The target was the addiction module toxin RelE from Streptacidiphilus.

Target sequence: MTTPSPMRLFTPAPDQHPGAPRLAFAAHPDAVEDLYDLPADVLDRAVEILRGLVWGDFAGQALHQHGELDLRGCRKLYLRGGDGGWRMVYTERPASRQSSYTREVFLLAAGPRLDLEVYRRAAARLDAMKAAPGPTPARARAARATSPNLPTRHAQPHPAPSTPAPGTRASSAPHR

Starting minibinder: SRMKSVLELMSMYALSNDEMQEKMKDEDGFVEAAKEFGSQFGFSDEEIKENSDEIRESHRSFLATAEAMSQ

A model of the two together, with the target as the first chain:
């Protein structure tokens, strides 16, 4: 499943970002760890693309159900060209009611495309989120707001990616 | 620049997180966030210190974006 990288067509403007973003940004805790694990140049590309995505400069390519991987409602972004490259998977959804935004990007996974690894991660995380009977997305947002986005107490296991919060990294273990 | 990319990611998280956004309005708070966030991506405190001008520029850009959002 290879296409020319659409991210080259929508490179974010370098110094035009003082305008307001159009979308909020959030990430699954395991997706934050995925970003930690990216090669440095791939991380740089990922951030450029996420910025353009959040400013509404472009959108990812829609995903479909593929065998047992049900990624309908998700989109992919190309981080590095070529078939053995890197992808991000996200969904666009209503933002938390506490947000000043109406919609948000929710990053589900970032990683290698090889053997569908990034897609397996995203699907497993979606399944885990559905299987966790709990409060609304507001609770999930509150957890992100306090931990995974910034200096976390338990996310300092960088030589050892310790066990994350329950319901993350559960089955589609990111390869290390 | 890799430092710029990491600071931009931090800023994107903060723009949808009221606690982070408030802490990062203060220059000292922004620098502390940058040290903690950057260490997760392998930047040492010394690398952060050596790039203080870039951090200050990123802080100004963050403030401008946050102000544009609040209109």
């Amino acid at each position: 499943m290879t296409t020319p990288s659409p991210m080259r067509l929508f490179t974010p403007a370098p110094d035009q970002h003082p305008g307001a973003p159009r979308l909020a940004f959030a990430a699954h805790p395991d997706a934050v760890e995925d970003l930690y694990d990216l090669p440095a140049d791939v991380l740089d590309r990922a951030v450029e693309i996420l910025r353009g995505l959040v400013w509404g400069d472009f959108a990812g390519q829609a995903l479909h159900q593929h065998g047992e991987l049900d990624l309908r409602g998700c989109r992919k972004l190309y981080l590095r060209g070529g078939d053995g490259g890197w992808r991000m998977v996200y969904t666009e959804r209503p933002a938390s009611r506490q947000s000043s935004y109406t919609r948000e990007v929710f990053l589900l996974a970032a990683g290698p495309r090889l053997d569908l690894e990034v897609y397996r991660r995203a699907a497993a995380r979606l399944d885990a989120m559905k299987a966790a009977p709990g409060p609304t997305p507001a609770r999930a947002r509150a957890a992100r707001a306090t931990s995974p986005n910034l200096p976390t107490r338990h996310a300092q296991p960088h030589p050892a990616p310790s066990t994350p919060a329950p319901g993350t990294r559960a089955s589609s273990a990111p390869h290390r | 620049s890799r430092m710029k990319s990491v600071l931009e990611l931090m800023s994107m998280y903060a723009l949808s997180n009221d606690e982070m956004q408030e802490k990062m309005k203060d220059e000292d708070g922004f620098v502390e966030a940058a040290k903690e966030f950057g260490s997760q991506f392998g930047f040492s405190d010394e690398e952060i210190k050596e790039n203080s001008d870039e951090i200050r520029e990123s802080h100004r850009s963050f403030l401008a974006t946050a102000e544009a959002m609040s209109q």

All structures and effects on binding were computed with a model rather than measured.

In the first step, the binder carrying Glu8Asp + Met69Tyr showed about the same predicted affinity as the starting design. On helix 1, the shorter Asp8 kept the salt bridge to target Arg51 but no longer rested against target Val47. On helix 5, Tyr69 lay against target Pro21 and Tyr101, as methionine had. The pose shifted, and the start remained the working design.

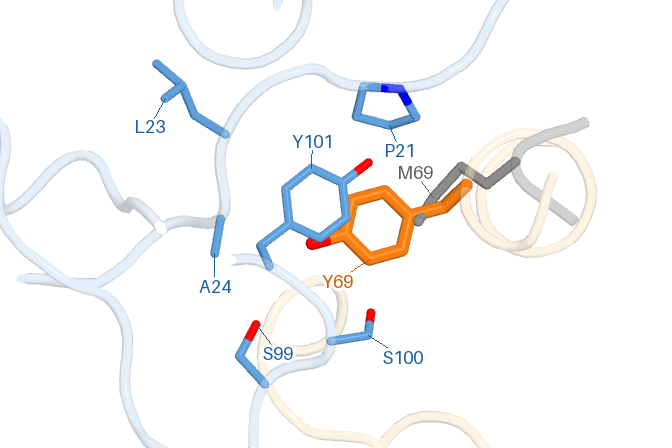
Met69Tyr near target Pro21 and Tyr101, with the old binder laid onto the new pose, the old side chain gray, the new one orange and target residues blue. Dashes in these pictures mark polar contacts in a single prediction; only those that persist from model to model count as bonds in the text.

Adding Leu15Val was predicted to make little difference to binding. Leu15, on helix 1, had only grazed target Pro21 and Tyr101, and valine made no lasting contact. The binder shifted and its Met69 came away from target Tyr101, apparently at little cost. The replacement was not kept.

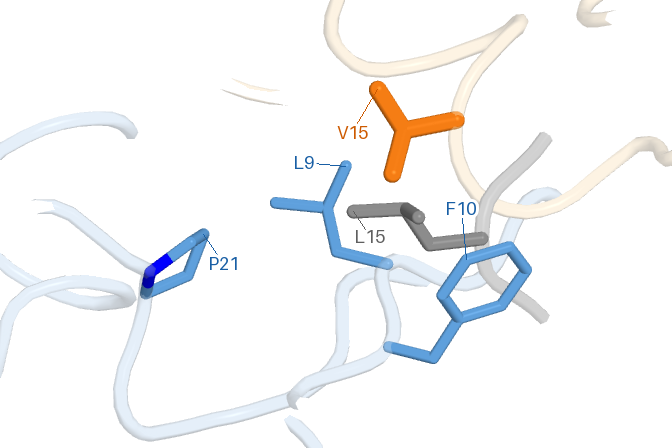
Leu15Val, with target Leu9, Phe10 and Pro21.

Under Leu9Trp, modelled binding was impaired. Leu9 of binder helix 1 had sat against a hydrophobic patch formed by target Phe25, Leu35 and Val47. The tryptophan variant could not be placed reliably, so I could only infer that the indole was too bulky for that spot. Leucine stayed.

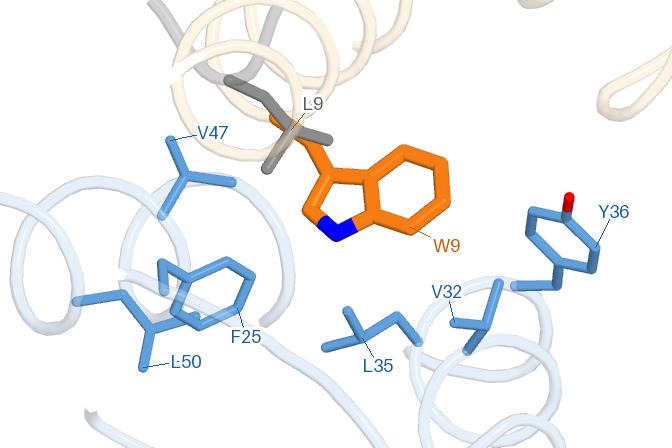
Leu9Trp among target Phe25, Val32, Leu35, Tyr36, Val47 and Leu50.

When Tyr13Leu + Ser39Thr went into the binder, predicted affinity rose sharply. On helix 1, Tyr13 had touched target Phe25 and Val32, whereas Leu13 met Phe25 and Ala26. Binder position 39, on helix 3, had no steady contact before or after. In the shifted pose, binder Ser16 settled against target Phe25, and target Gln98 gained a hydrogen bond from binder Asn17 and a backbone-to-backbone one with binder Asp18. The smaller leucine may have let the helix sit better along the target strand, though this step alone could not separate the replacements. Both entered the working design.

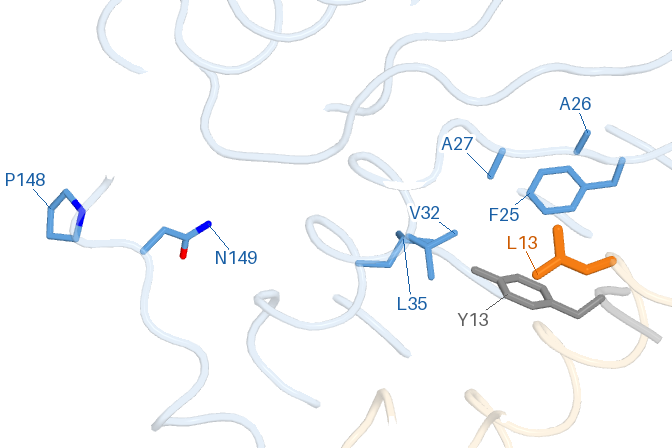
Tyr13Leu, with target Phe25, Ala26, Ala27, Val32 and Leu35.

Introducing Ser1Asn left computed binding essentially intact. At the binder's N-terminus, serine had brushed target Asp44, and asparagine hydrogen-bonded to it through the backbone. As the pose moved, binder Arg2 reached target Ala40 while binder Ala68 left target Ala20. These small changes may have cancelled out, and the working design kept serine.

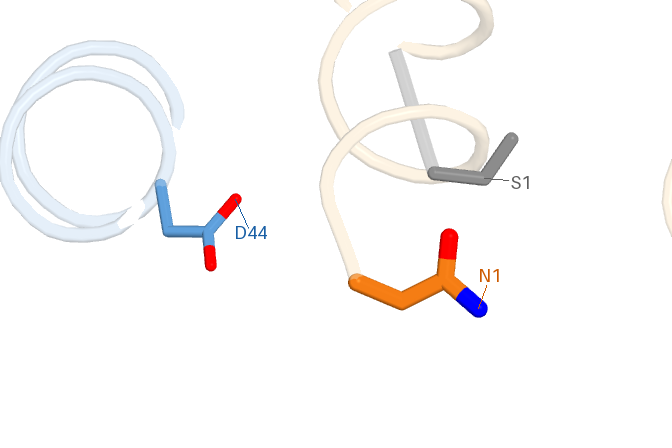
Ser1Asn beside target Asp44.

Compared with the working design, the binder carrying Ser16Thr + Thr65Tyr showed a large loss of predicted affinity. Ser16, on helix 1, had fitted against target Ala24 and Phe25 and hydrogen-bonded to the Phe25 backbone. Thr65, on helix 5, had touched target Pro21 and Trp55. No trustworthy pose emerged for the variant. Either the added methyl or the aromatic ring could have crowded a close fit, but the blame could not be divided, and both were dropped.

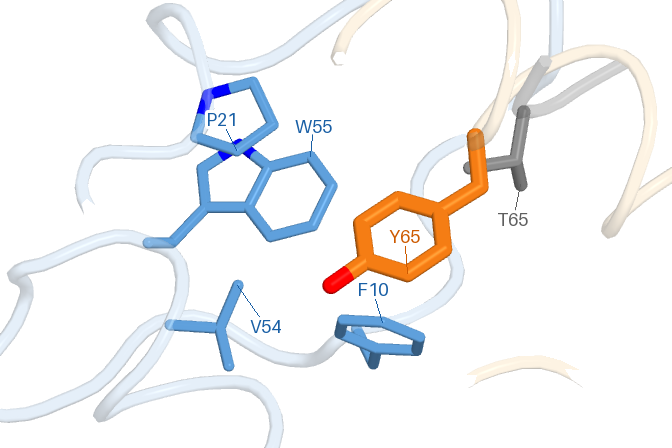
Thr65Tyr, with target Phe10, Pro21, Val54 and Trp55.

Adding Leu9Met was expected to make binding much weaker. Leucine had contacted target Phe25 and Leu35; methionine held on to Leu35 but traded Phe25 for Val47. Binder Ser16 also stopped packing against target Phe25, and binder Asn17 and Asp18 lost their hydrogen bonds to target Gln98. Taken with the tryptophan result, this suggested that hydrophobicity alone was not enough and that the site suited leucine's compact, branched shape. Leucine was retained.

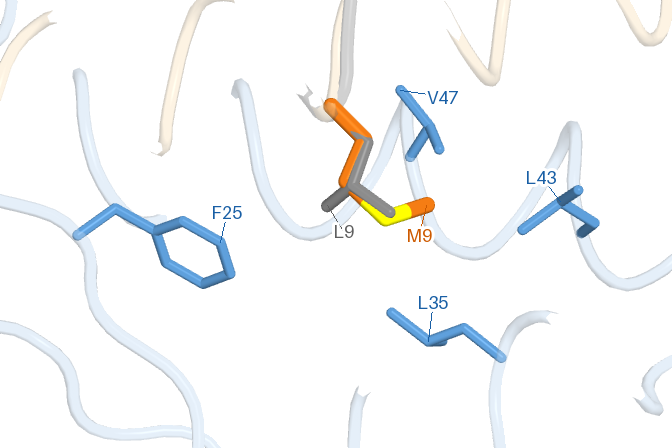
Leu9Met among target Phe25, Leu35, Leu43 and Val47.

Under Glu8Ser + Met69Leu, predicted binding was badly impaired. Binder Glu8 had lain along target Val47 and paired with Arg51, but the short, neutral serine scarcely reached either. Binder Leu69 kept methionine's contacts with target Ala20 and Tyr101 and lost Pro21. The pose shifted, parting binder Leu13 from target Ala26, undoing binder Ser16's packing on target Phe25 and breaking binder Asn17's bond to target Gln98. Since aspartate had been tolerated earlier, I suspected the missing salt bridge, although Leu69 could have contributed. Neither replacement was kept.

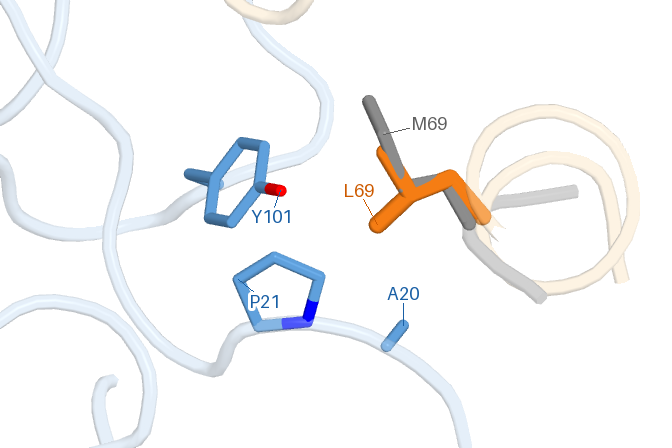
Met69Leu near target Ala20, Pro21 and Tyr101, with the old binder laid onto the new pose.

When Leu13Tyr was put into the binder, modelled affinity fell steeply. Tyrosine touched target Ala27 as well as leucine's partners, Phe25 and Ala26. However, the binder moved, its Asn17 and Asp18 lost their hydrogen bonds to target Gln98, and its Ala68 left target Ala20. Because binder Thr39 was still present, this reversal pointed to Leu13 as the main source of the earlier gain. The larger ring probably made its local contacts at the expense of the overall fit, and leucine stayed.

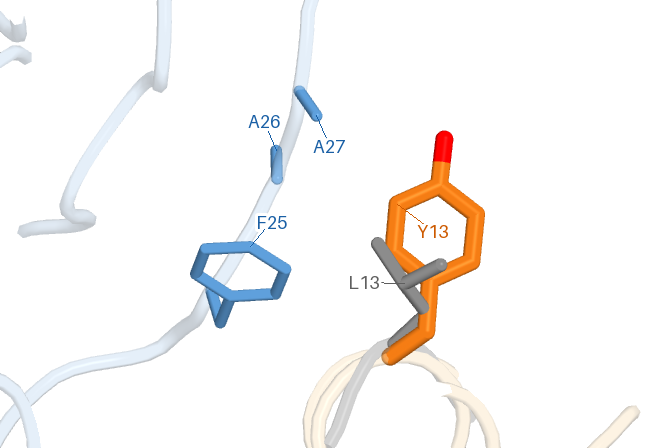
Leu13Tyr beside target Phe25, Ala26 and Ala27.

Introducing Gln21Arg raised predicted binding. This position lay on binder helix 2, and neither glutamine nor arginine made a steady contact with the target. The pose shifted, but the contacts did not explain the gain. Arg21 joined the working design.

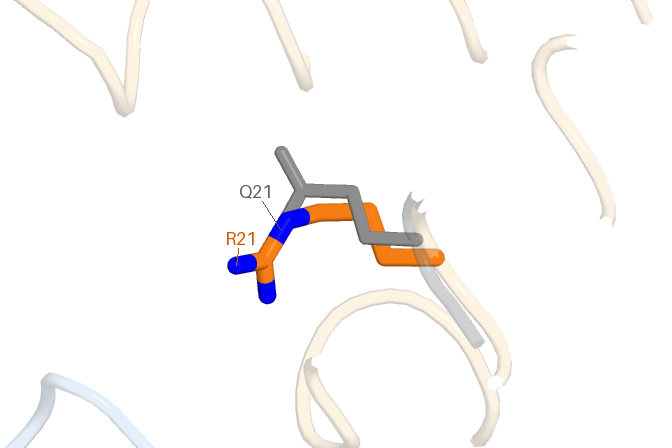
Gln21Arg, with no target residue close enough to be drawn.

Against the updated working design, the binder carrying Ser16Pro + Gln40Asn showed no real change in computed affinity. Pro16 still touched target Ala24 but gave up serine's packing and hydrogen bond at Phe25, instead forming a backbone-to-backbone bond with target Ser100. On helix 3, Gln40 had skimmed target Val32, Glu33 and Tyr36, and Asn40 skimmed only Tyr36. In the altered pose, binder Glu8 added packing against target Arg51, binder Phe41 left target Val32 and Leu35, and binder Met69 left target Pro21. The serine hydroxyl thus seemed dispensable here, perhaps because the new bond compensated. The pair was not carried forward.

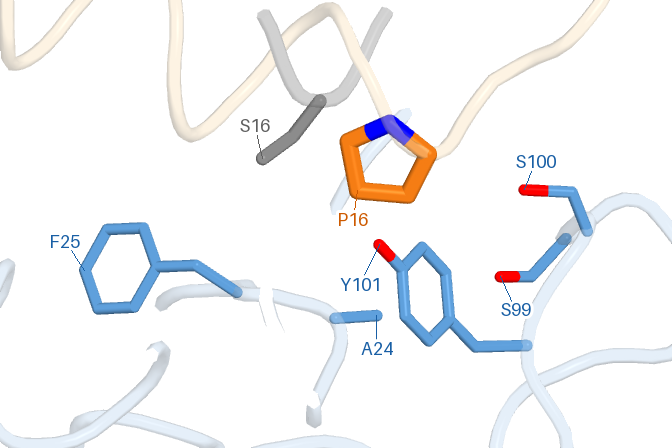
Ser16Pro, with target Ala24, Phe25, Ser99, Ser100 and Tyr101.

Adding Gln40Lys + Ser52Thr was predicted to make binding weaker. Binder Lys40 stayed in glancing contact with target Val32 and Tyr36 but lost glutamine's light touch on Glu33, forming no salt bridge with it. Binder position 52, on helix 5, had no stable contact in either form. Such marginal changes did not account for the loss, and the working design stood.

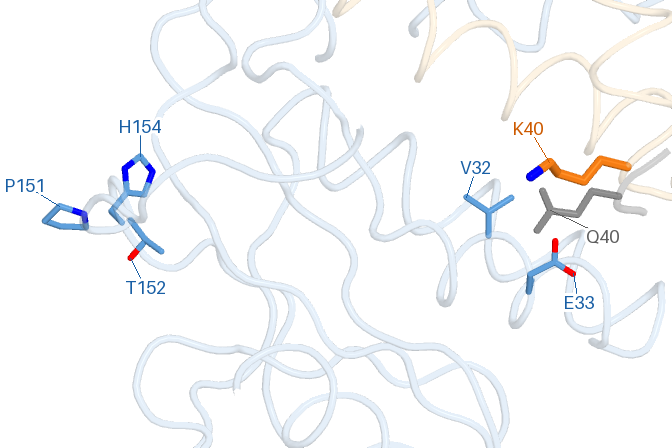
Gln40Lys near target Val32, Glu33, Pro151, Thr152 and His154.

Under Lys23Glu, modelled binding was improved. Lys23, on binder helix 2, had found no steady partner, whereas glutamate formed a salt bridge with target Arg141. The pose adjusted, bringing binder Met10 onto target Ala140, binder Asp18 onto target Gln98 and binder Met20 onto target Arg141. Reversing the charge near that arginine probably helped draw the target loop against the binder. Glu23 was carried into the working design.

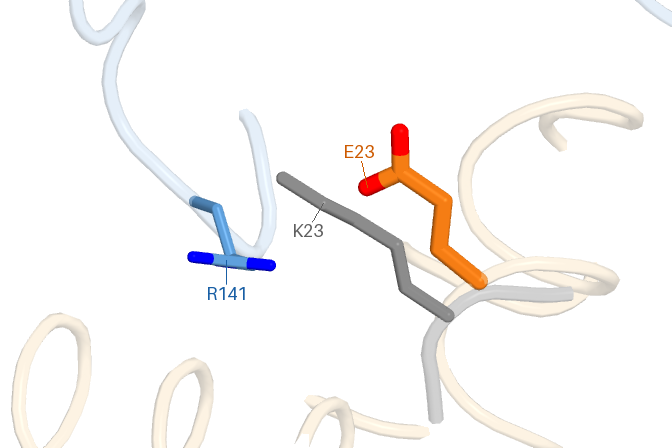
Lys23Glu beside target Arg141.

When Leu13Ile + Met69Trp went in, predicted affinity dropped a long way. Binder Ile13 kept target Phe25 but lost Ala26, and binder Trp69 kept target Ala20 and Tyr101 while exchanging Pro21 for Ser100. With the shift in pose, binder Met10 left target Ala140, and binder Asp18 no longer packed against target Gln98 and Ser99. Isoleucine's branching next to the backbone or tryptophan's bulk might have unseated the binder, but this step could not say which. Both were discarded.

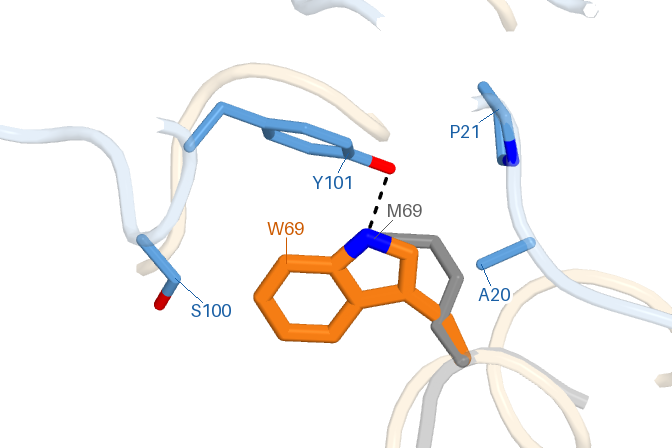
Met69Trp near target Ala20, Pro21, Ser100 and Tyr101, with the old binder laid onto the new pose.

Introducing Met24Phe left predicted binding much as it was. Met24, on binder helix 2, had only just reached target Ala140, and phenylalanine made no persistent contact. Elsewhere, binder Arg2 picked up target Ala40 and Leu43 without evident benefit. The position looked peripheral, and methionine stayed.

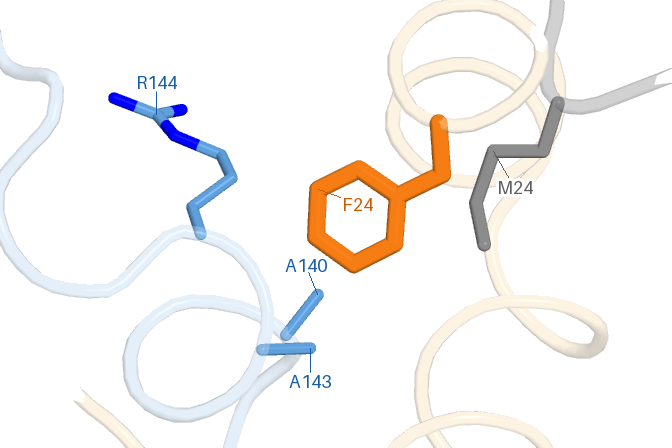
Met24Phe, with target Ala140, Ala143 and Arg144.

Relative to the working design, the binder carrying Met10Val + Met12Glu showed a severe loss of computed affinity. On helix 1, Met10 had reached target Ala140, and Met12 had lain against target Phe25, Leu50 and Arg51. The variant gave no dependable pose. Burying a carboxylate beside phenylalanine and leucine would probably be costly even with an arginine nearby, while valine is shorter than methionine and less suited to a helix. Neither was tested alone, and neither was kept.

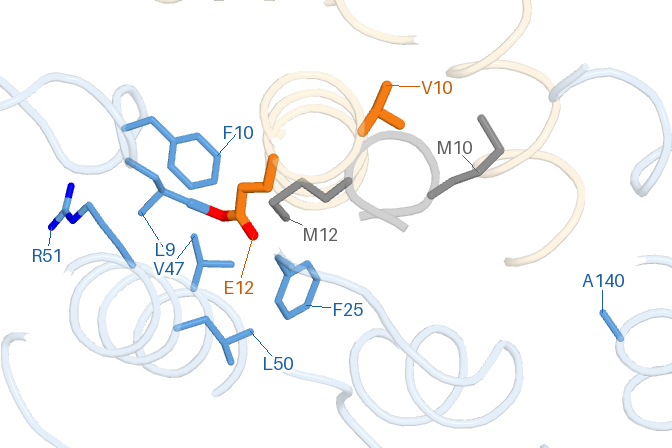
Met10Val + Met12Glu, with target Phe25, Val47, Leu50, Arg51 and Ala140.

The best design overall carried Tyr13Leu + Gln21Arg + Lys23Glu + Ser39Thr. It was predicted to bind far better than the start, and its interface was modelled with confidence.

Final sequence: SRMKSVLELMSMLALSNDEMREEMKDEDGFVEAAKEFGTQFGFSDEEIKENSDEIRESHRSFLATAEAMSQ

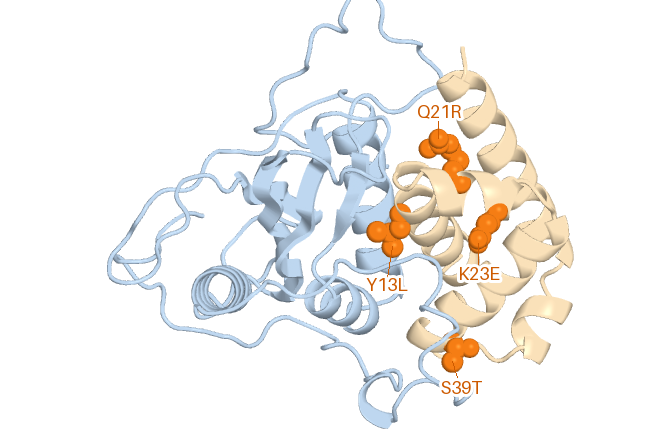
The whole final complex, with the target pale blue, the binder pale orange and the side chains that differ from the start as orange spheres.

The predictions favored a binder whose helix 1 fitted closely around target Phe25, using Leu9, Met12 and Leu13, with the small Ser16 bonding to the target backbone. Polar contacts flanked this patch, from binder Ser5 to target Asp44 and from an acid at binder position 8 to target Arg51. Binder Phe41 supplied a hydrophobic face for target Val32, Leu35, Tyr36 and Leu43. On helix 5, Thr65, Ala68 and the flexible Met69 together covered target Gly19 to Pro21, Trp55 and Tyr101.

The favored designs also engaged the target's more distant loops. Binder Asp18 held target Gln98 to Ser100, the binder acids Glu23 and Glu36 paired with target Arg141, and binder Met10, Met20, Ala33 and Phe37 gave nonpolar packing around target Ala140 and Arg141. Arginine was preferred at binder position 21 for no visible reason.

The predictions argued against tryptophan or methionine at binder position 9 and tyrosine at 13. Less certainly, since these came in pairs, they disfavored removing the acid at 8, shortening 10, charging 12, placing β-branched residues at 13 or 16, enlarging 65, or using leucine or tryptophan at 69. Above all, they favored side chains around target Phe25 that let the rest of the binder settle against the target's loops.